User: What surface does this nanobody cover on its target, a lipoprotein SmpA/OmlA domain-containing protein from unclassified Elusimicrobiota?

Target: MKTFFKLSAFFILLSGAAGCITVGREFSTSTIPGIIIGTTTMNEIRGTYGEPYRKGIDDGDLTWTYVRYRISVFSGNYTRDLYIKFDKAGVVRSYSYNTSFPDEEVSVKP

Starting nanobody: QVQLVESGGGLVQAGGSLRLSCAASGSISSNSLMGWYRQAPGKQRELVAAINYLDIKGYADSVKGRFTLSRDNAKNTVYLQMNSLKPEDTAVYYCNVKQSGSYWGQGTQVTVSS

In silico complex, binder last:
């Protein structure tokens, strides 16, 4: 029983790697409503979400982008990105969270 | 509500290059994902490359370093530059747009001879 479970998990991992495009890293989405504009800091964002996939500058403000894309011919396709702008003091000025695909839209609805 | 037209397929010798185009029309979402899949005879359709609205691109391991995905937003067109082509790249190539639904083109044949 245990040996068959290990073999099954091993097959699943190998098949998943061969059949998917992945970009970025999984990040928590349940914590996004807790980001407070004018209050939440870069250190708090890094503590919650880790290192960003991309860093940049937008209208003079530092930006961090978190992404996770998983695309395959199998079910479970999704894209997620979290884009955060910080002021000069390293405090969140704005953010946007975007998803695409019908599966993702269904999961975001109440 | 979305139409996709592929072009640029053909016959090419191994080591050669082709550029595929996918022109999209209709209601394209600002957060859509556009990409390329391929299917060889007797095989399952496989994902080749995808690009999102932030211009973040992903590639299957089998094509990394050989294929390049790009987009012209003004024309709603996605391009797949295929270099160093191999016989195993022979397939029908399909454009795909994912948004509130999944839309497919008719496909374009790519044949790589030795």

Advisor: It covers a face of β-strands bearing both hydrophobic and polar side chains, mainly through CDR2. All structures and outcomes here are computed, not measured. Numbering runs sequentially along each chain, without an antibody scheme.

User: Binder Lys57 only grazes target Val23. Does p.Lys57Ser confer improved recognition?

Advisor: No; predicted recognition is essentially unaffected. Ser57 brushes target Val23 and Tyr53, suggesting a peripheral position. The starting design remains the incumbent, the best so far, on which each mutant is built.

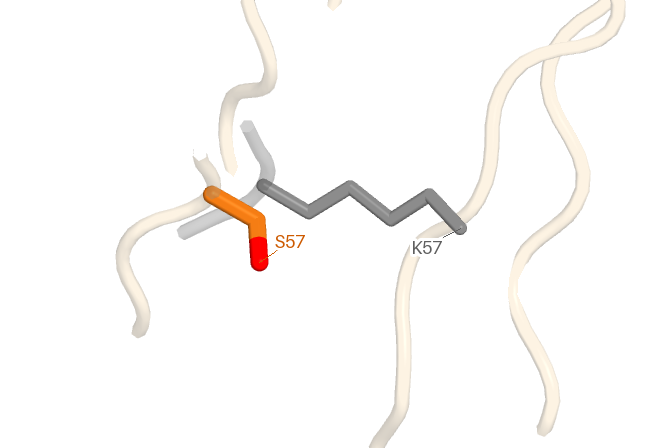
The p.Lys57Ser site, with the old side chain gray and the new orange; target residues, otherwise blue, are too distant to appear. The close-ups each come from a single predicted structure, whose polar contacts are dashed; the discussion ignores those that don't recur across predictions.

User: In CDR1, Leu33 rests against target Ile71 and Phe101; in CDR2, Tyr53 hydrogen-bonds to target Asp81 and Asn98. Is p.Leu33Val/p.Tyr53Phe worse at binding than the incumbent?

Advisor: Yes, it is predicted to be worse, and it cannot be placed reliably. Either the shorter side chain or the missing hydroxyl could be responsible.

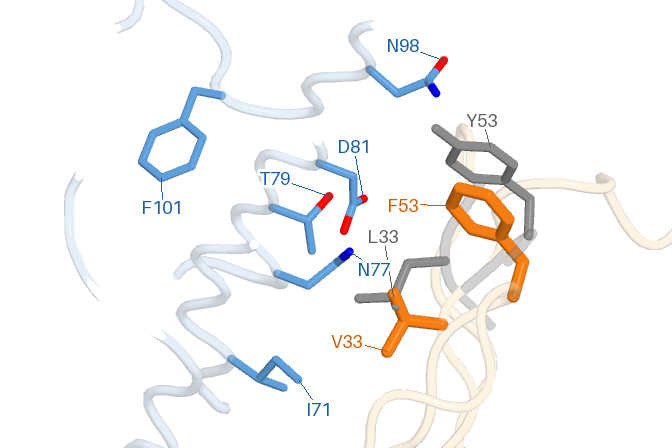
The p.Leu33Val/p.Tyr53Phe edits with target Ile71, Asp81, Asn98 and Phe101.

User: Ser100 in CDR3 has no lasting target contact. Does p.Tyr53Phe/p.Ser100Asn, changing that same tyrosine, do anything to binding at all?

Advisor: Yes, it weakens predicted binding and leaves the pose uncertain. Suspicion again falls on the lost hydroxyl, though neither mutant isolates it.

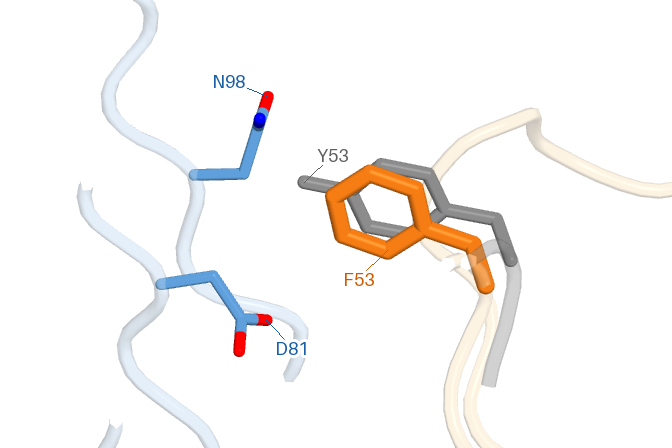
The p.Tyr53Phe edit with target Asp81 and Asn98.

User: Ile56 in CDR2 lies against target Val67 and Tyr69. Is p.Ile56Phe/p.Ser100Gly predicted to bind more strongly?

Advisor: No, it appears to bind more weakly, with no dependable pose. The ring may fit poorly where isoleucine sits, or glycine may loosen CDR3.

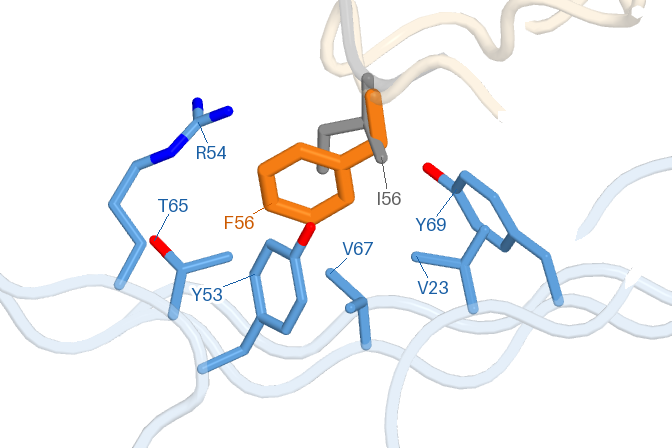
The p.Ile56Phe edit, overlaid on the earlier pose, with target Val67 and Tyr69.

User: Asn31 in CDR1 skims target Ser100, and Asn52 in CDR2 touches and hydrogen-bonds to target Tyr69. Does p.Asn31Thr/p.Asn52Phe still hold on as well?

Advisor: Yes, and even better in the prediction, so it becomes the incumbent. The pose shifts: Phe52 meets target Tyr69, Ile71 and Thr79, Thr31 has no stable partner, and binder Lys98 leaves target Phe101. Broader nonpolar packing plausibly outweighs the lost hydrogen bond, though either edit could contribute.

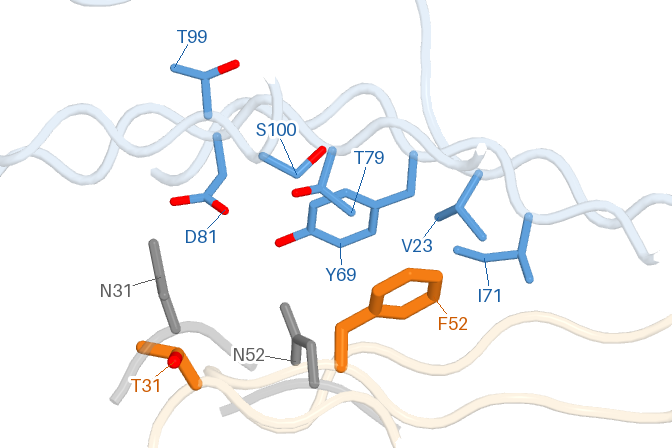
The p.Asn31Thr/p.Asn52Phe edits with target Tyr69, Ile71, Thr79 and Ser100.

User: My colleague thinks p.Phe52Tyr/p.Tyr53Phe, altering that new ring and the tyrosine bonded to target Asp81 and Asn98, binds more poorly. Is that true?

Advisor: Yes, the prediction agrees with your colleague. Binder Tyr52 now hydrogen-bonds to target Asp81, while Phe53 leans on target Asp81 and Tyr83 without the former bonds. Moving the hydroxyl next door apparently fails to compensate, despite new backbone bonds to target Tyr69.

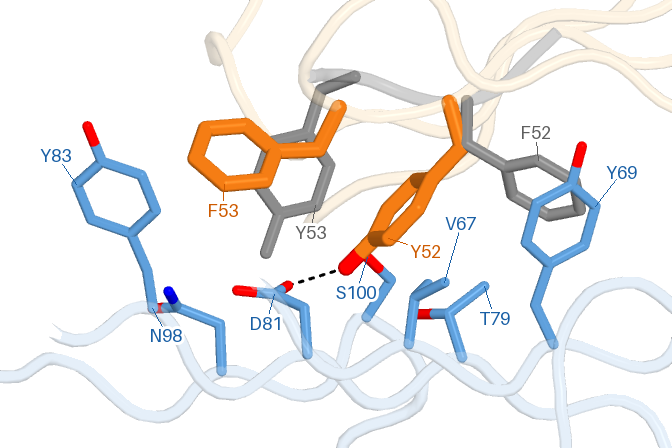
The p.Phe52Tyr/p.Tyr53Phe edits with target Tyr69, Asp81, Tyr83 and Asn98.

User: Binder Leu33 contacts target Ile71, and the backbone of Asp55 in CDR2 hydrogen-bonds to target Arg54. Does p.Leu33His/p.Asp55Leu improve recognition?

Advisor: No, predicted recognition worsens, and the placement is unresolved. Polar histidine may suit the isoleucine poorly, or losing a negative charge near the arginine may hurt.

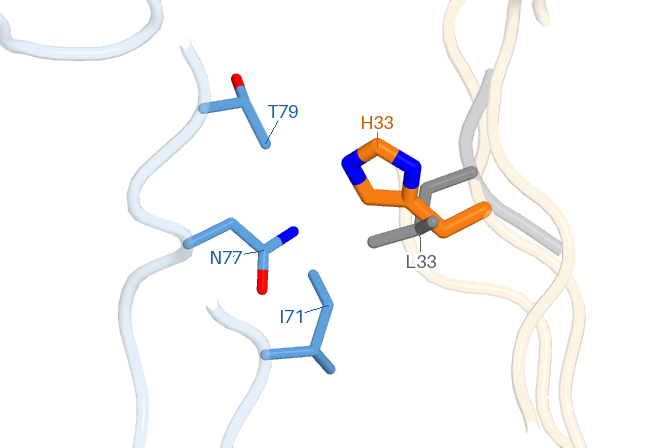
The p.Leu33His edit with target Ile71, Asn77 and Thr79.

User: Binder Ile56 now nestles among target Tyr53, Arg54, Val67 and Tyr69. Is p.Ile56Leu worse than the incumbent?

Advisor: Yes, modelled binding is worse, with no trustworthy pose. Since the residues are isomers, this site probably depends on shape, favoring isoleucine's branch near the backbone.

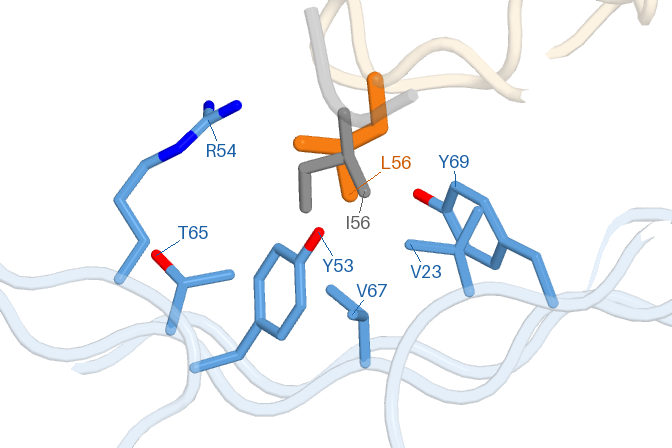
The p.Ile56Leu edit with target Tyr53, Arg54, Val67 and Tyr69.

User: Binder Tyr53 still bonds to target Asp81 and Asn98, and Asp55's backbone to target Arg54. Does p.Tyr53Gly/p.Asp55Glu affect binding at all?

Advisor: Yes, it greatly weakens computed binding. No reliable arrangement emerges. Glutamate preserves the charge, so removing the tyrosine side chain seems the likelier cause.

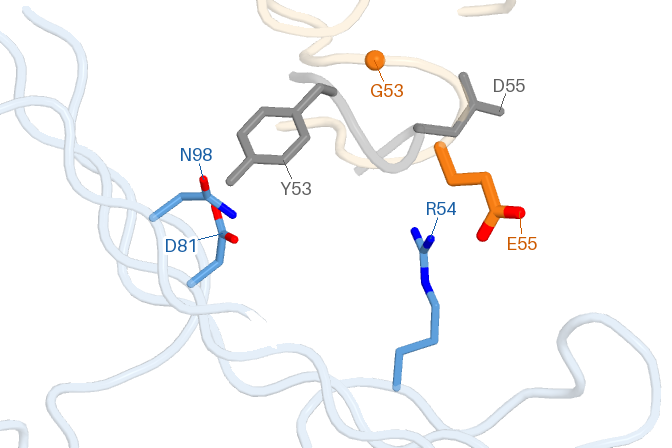
The p.Tyr53Gly/p.Asp55Glu edits, overlaid on the earlier pose, with target Arg54, Asp81 and Asn98.

User: Leu54 in CDR2 touches target Tyr83 and makes a backbone hydrogen bond to target Arg54. Is p.Leu54Phe predicted to bind more strongly?

Advisor: Yes, it appears to bind far more strongly and becomes the incumbent. Phe54 keeps the backbone bond and spreads across target Thr65, Asp81 and Tyr83; a broad ring probably covers this patch better. Binder Phe52 also reaches target Ile21 and Val23, while binder Tyr53 turns to target Tyr69, giving up target Asn98 and its packing against Asp81.

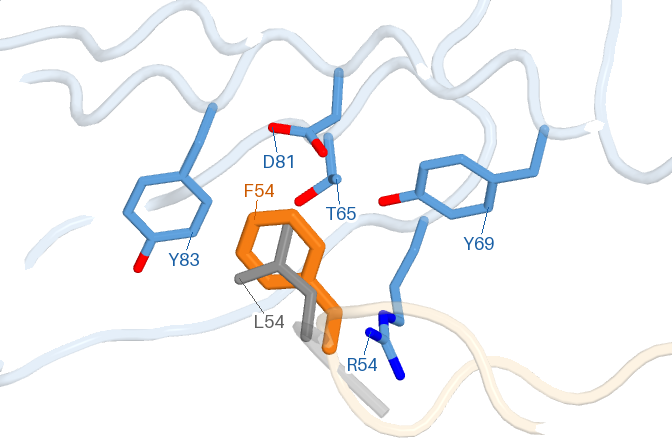
The p.Leu54Phe edit with target Arg54, Thr65, Asp81 and Tyr83.

User: Binder Leu33 now just brushes target Thr79, and binder Tyr53 lies against target Tyr69 and Thr79. Does p.Leu33Ile/p.Tyr53Arg hold on as well as before?

Advisor: Yes, it is expected to hold on even better, and both edits carry forward. Ile33 meets target Ile71 and Thr79, and Arg53 forms a salt bridge with target Asp81. Charge pairing and closer packing may both help, although contacts with target Ile21, Val23 and Phe74 are lost elsewhere.

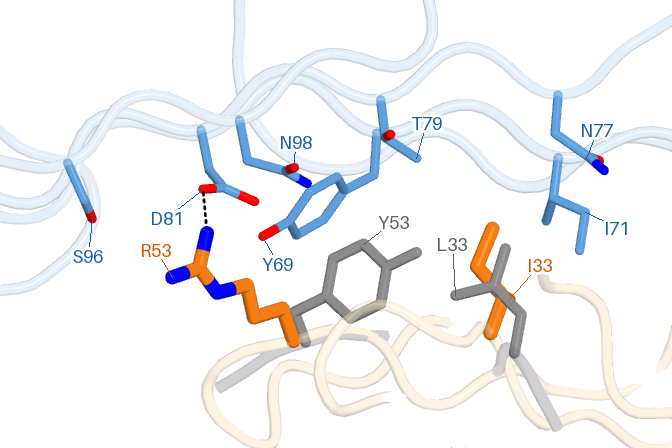
The p.Leu33Ile/p.Tyr53Arg edits with target Ile71, Thr79 and Asp81.

User: My colleague has a view on p.Arg53Gln/p.Asp55Thr, which changes that bridging arginine and an aspartate now grazing target Arg54: that it binds more poorly. What is your opinion?

Advisor: The prediction backs your colleague: binding is much poorer. Gln53 hydrogen-bonds to target Tyr69 instead, Thr55 has no persistent contact, and binder Phe54 loses target Arg54, Thr65 and Asp81. The salt bridge may help seat the neighboring ring.

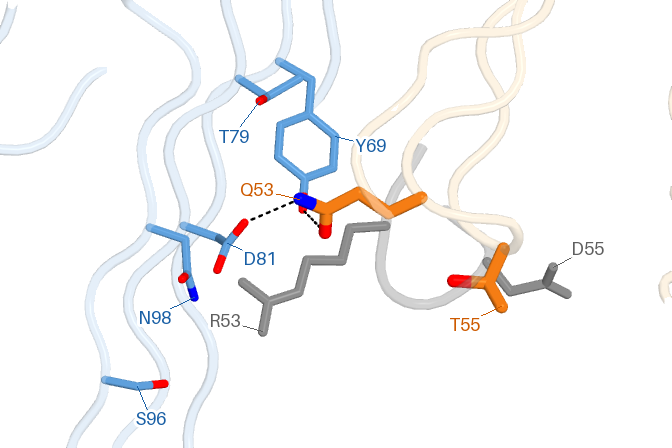
The p.Arg53Gln/p.Asp55Thr edits with target Tyr69 and Asp81.

User: Ala50 in CDR2 skims target Ile21 and Ile71, while binder Phe54 covers target Thr65, Asp81 and Tyr83. Does p.Ala50Ser/p.Phe54Asp confer improved recognition?

Advisor: No, predicted recognition worsens sharply. Ser50 keeps the same faint contacts, but Asp54 retains only the backbone bond to target Arg54. Lost ring packing, perhaps with repulsion from target Asp81, is the likely cost.

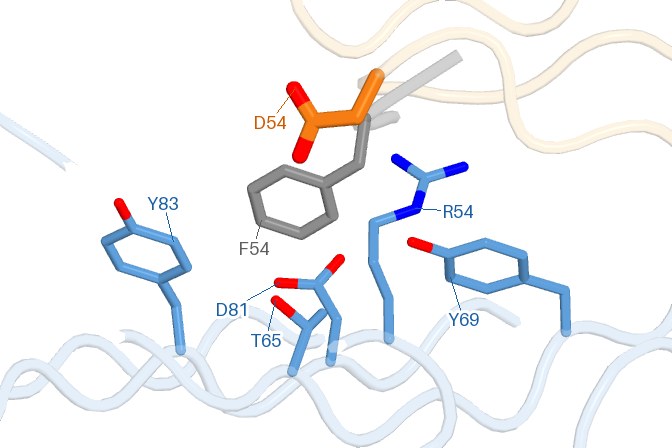
The p.Phe54Asp edit with target Arg54, Thr65, Asp81 and Tyr83.

User: In CDR2, Lys57 grazes target Val23, and Gly58 grazes target Ile21 and Val23. Is p.Lys57Phe/p.Gly58Ile worse than the incumbent?

Advisor: No, it is predicted to be about equivalent, so the incumbent stays. Ile58 settles against target Ile21, while Phe57 finds no steady partner. Gains elsewhere at target Asn77 and Val73 may offset losses, including binder Ile56's contacts with target Arg54 and Tyr69.

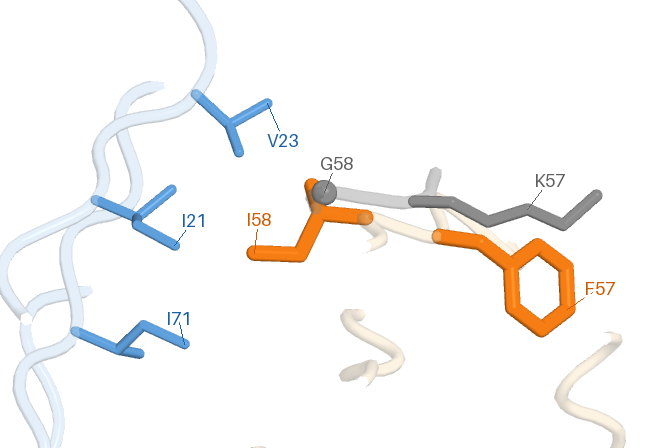
The p.Lys57Phe/p.Gly58Ile edits with target Ile21, Val23 and Ile71.

User: Binder Phe54 lies over target Thr65, Asp81 and Tyr83, and binder Ile56 sits among target Val23, Tyr53, Arg54, Val67 and Tyr69. Does p.Phe54Tyr/p.Ile56Thr do anything to binding?

Advisor: Yes, it greatly weakens predicted binding. Tyr54 keeps the ring's contacts, but Thr56 loses target Arg54 and Val67, and binder Arg53 no longer bridges to target Asp81. Threonine branches like isoleucine but may be too small and polar here; the added tyrosine hydroxyl could also contribute.

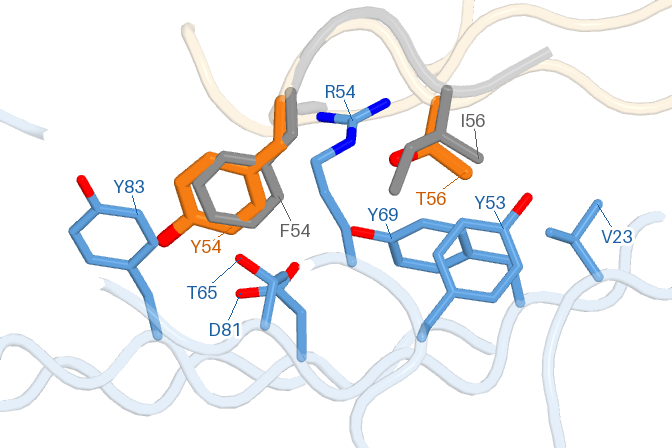
The p.Phe54Tyr/p.Ile56Thr edits with target Val23, Arg54, Tyr69, Asp81 and Tyr83.

User: Binder Gly58 skims target Ile21 and Val23, and Lys98 in CDR3 rests against target Ile71 and Asn77. Is p.Gly58Trp/p.Lys98Asp predicted to bind more strongly?

Advisor: Yes, its modelled binding is stronger, and it becomes the incumbent. Trp58 covers target Ile21 and Val23, and Asp98 hydrogen-bonds to target Asn77. Binder Ser30 and Thr31 gain hydrogen bonds to target Asn98 and Thr79, respectively, while framework contacts with target Cys20 and Val73 disappear. Hydrophobic burial and the new bonds could both contribute.

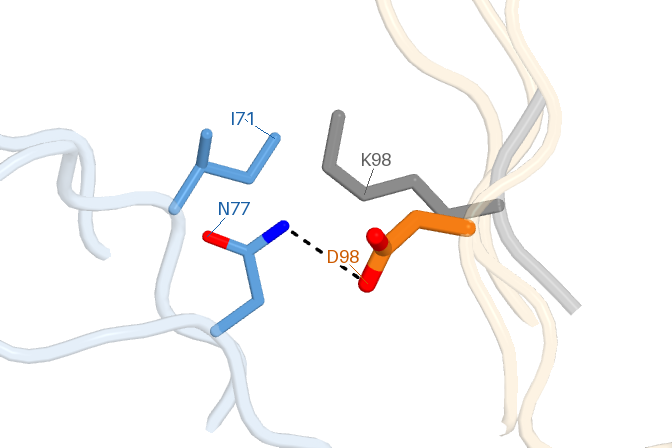
The p.Lys98Asp edit with target Ile71 and Asn77.

User: Which design comes out best overall?

Advisor: This incumbent, which carries p.Asn31Thr/p.Leu33Ile/p.Asn52Phe/p.Tyr53Arg/p.Leu54Phe/p.Gly58Trp/p.Lys98Asp. It is predicted to bind far better than the starting design, with a confidently modelled interface.

Final nanobody: QVQLVESGGGLVQAGGSLRLSCAASGSISSTSIMGWYRQAPGKQRELVAAIFRFDIKWYADSVKGRFTLSRDNAKNTVYLQMNSLKPEDTAVYYCNVDQSGSYWGQGTQVTVSS

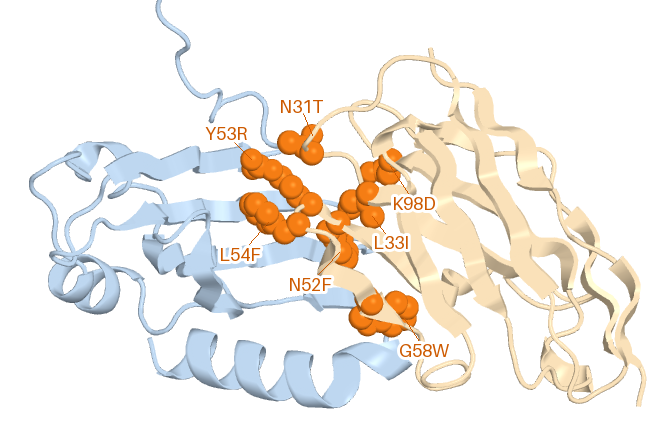
The whole final complex, with the target pale blue, the binder pale orange and the side chains that differ from the start as orange spheres.

User: What does this target want from a binder?

Advisor: The predictions favor a largely hydrophobic CDR2 with one well-placed positive charge. Binder Phe54, the only edit shown to help on its own, covers target Thr65, Asp81 and Tyr83, while Arg53 beside it pairs with target Asp81. Binder Phe52 lays a ring against target Tyr69 and Ile71, Ile56 fits against target Val67 and Tyr69, and bulky Trp58 covers target Ile21 and Val23. Around this core, nonpolar binder Ile33 and Leu47 meet target Ile71, and binder Ser30, Thr31 and Asp98 supply hydrogen bonds.

The predictions argue against replacing binder Ile56, even with leucine. They also disfavor mutants with phenylalanine, glycine or glutamine at binder position 53, aspartate or tyrosine at 54, valine or histidine at 33, or a replacement for Asp55, although each of these comes paired with another edit, so the blame is uncertain.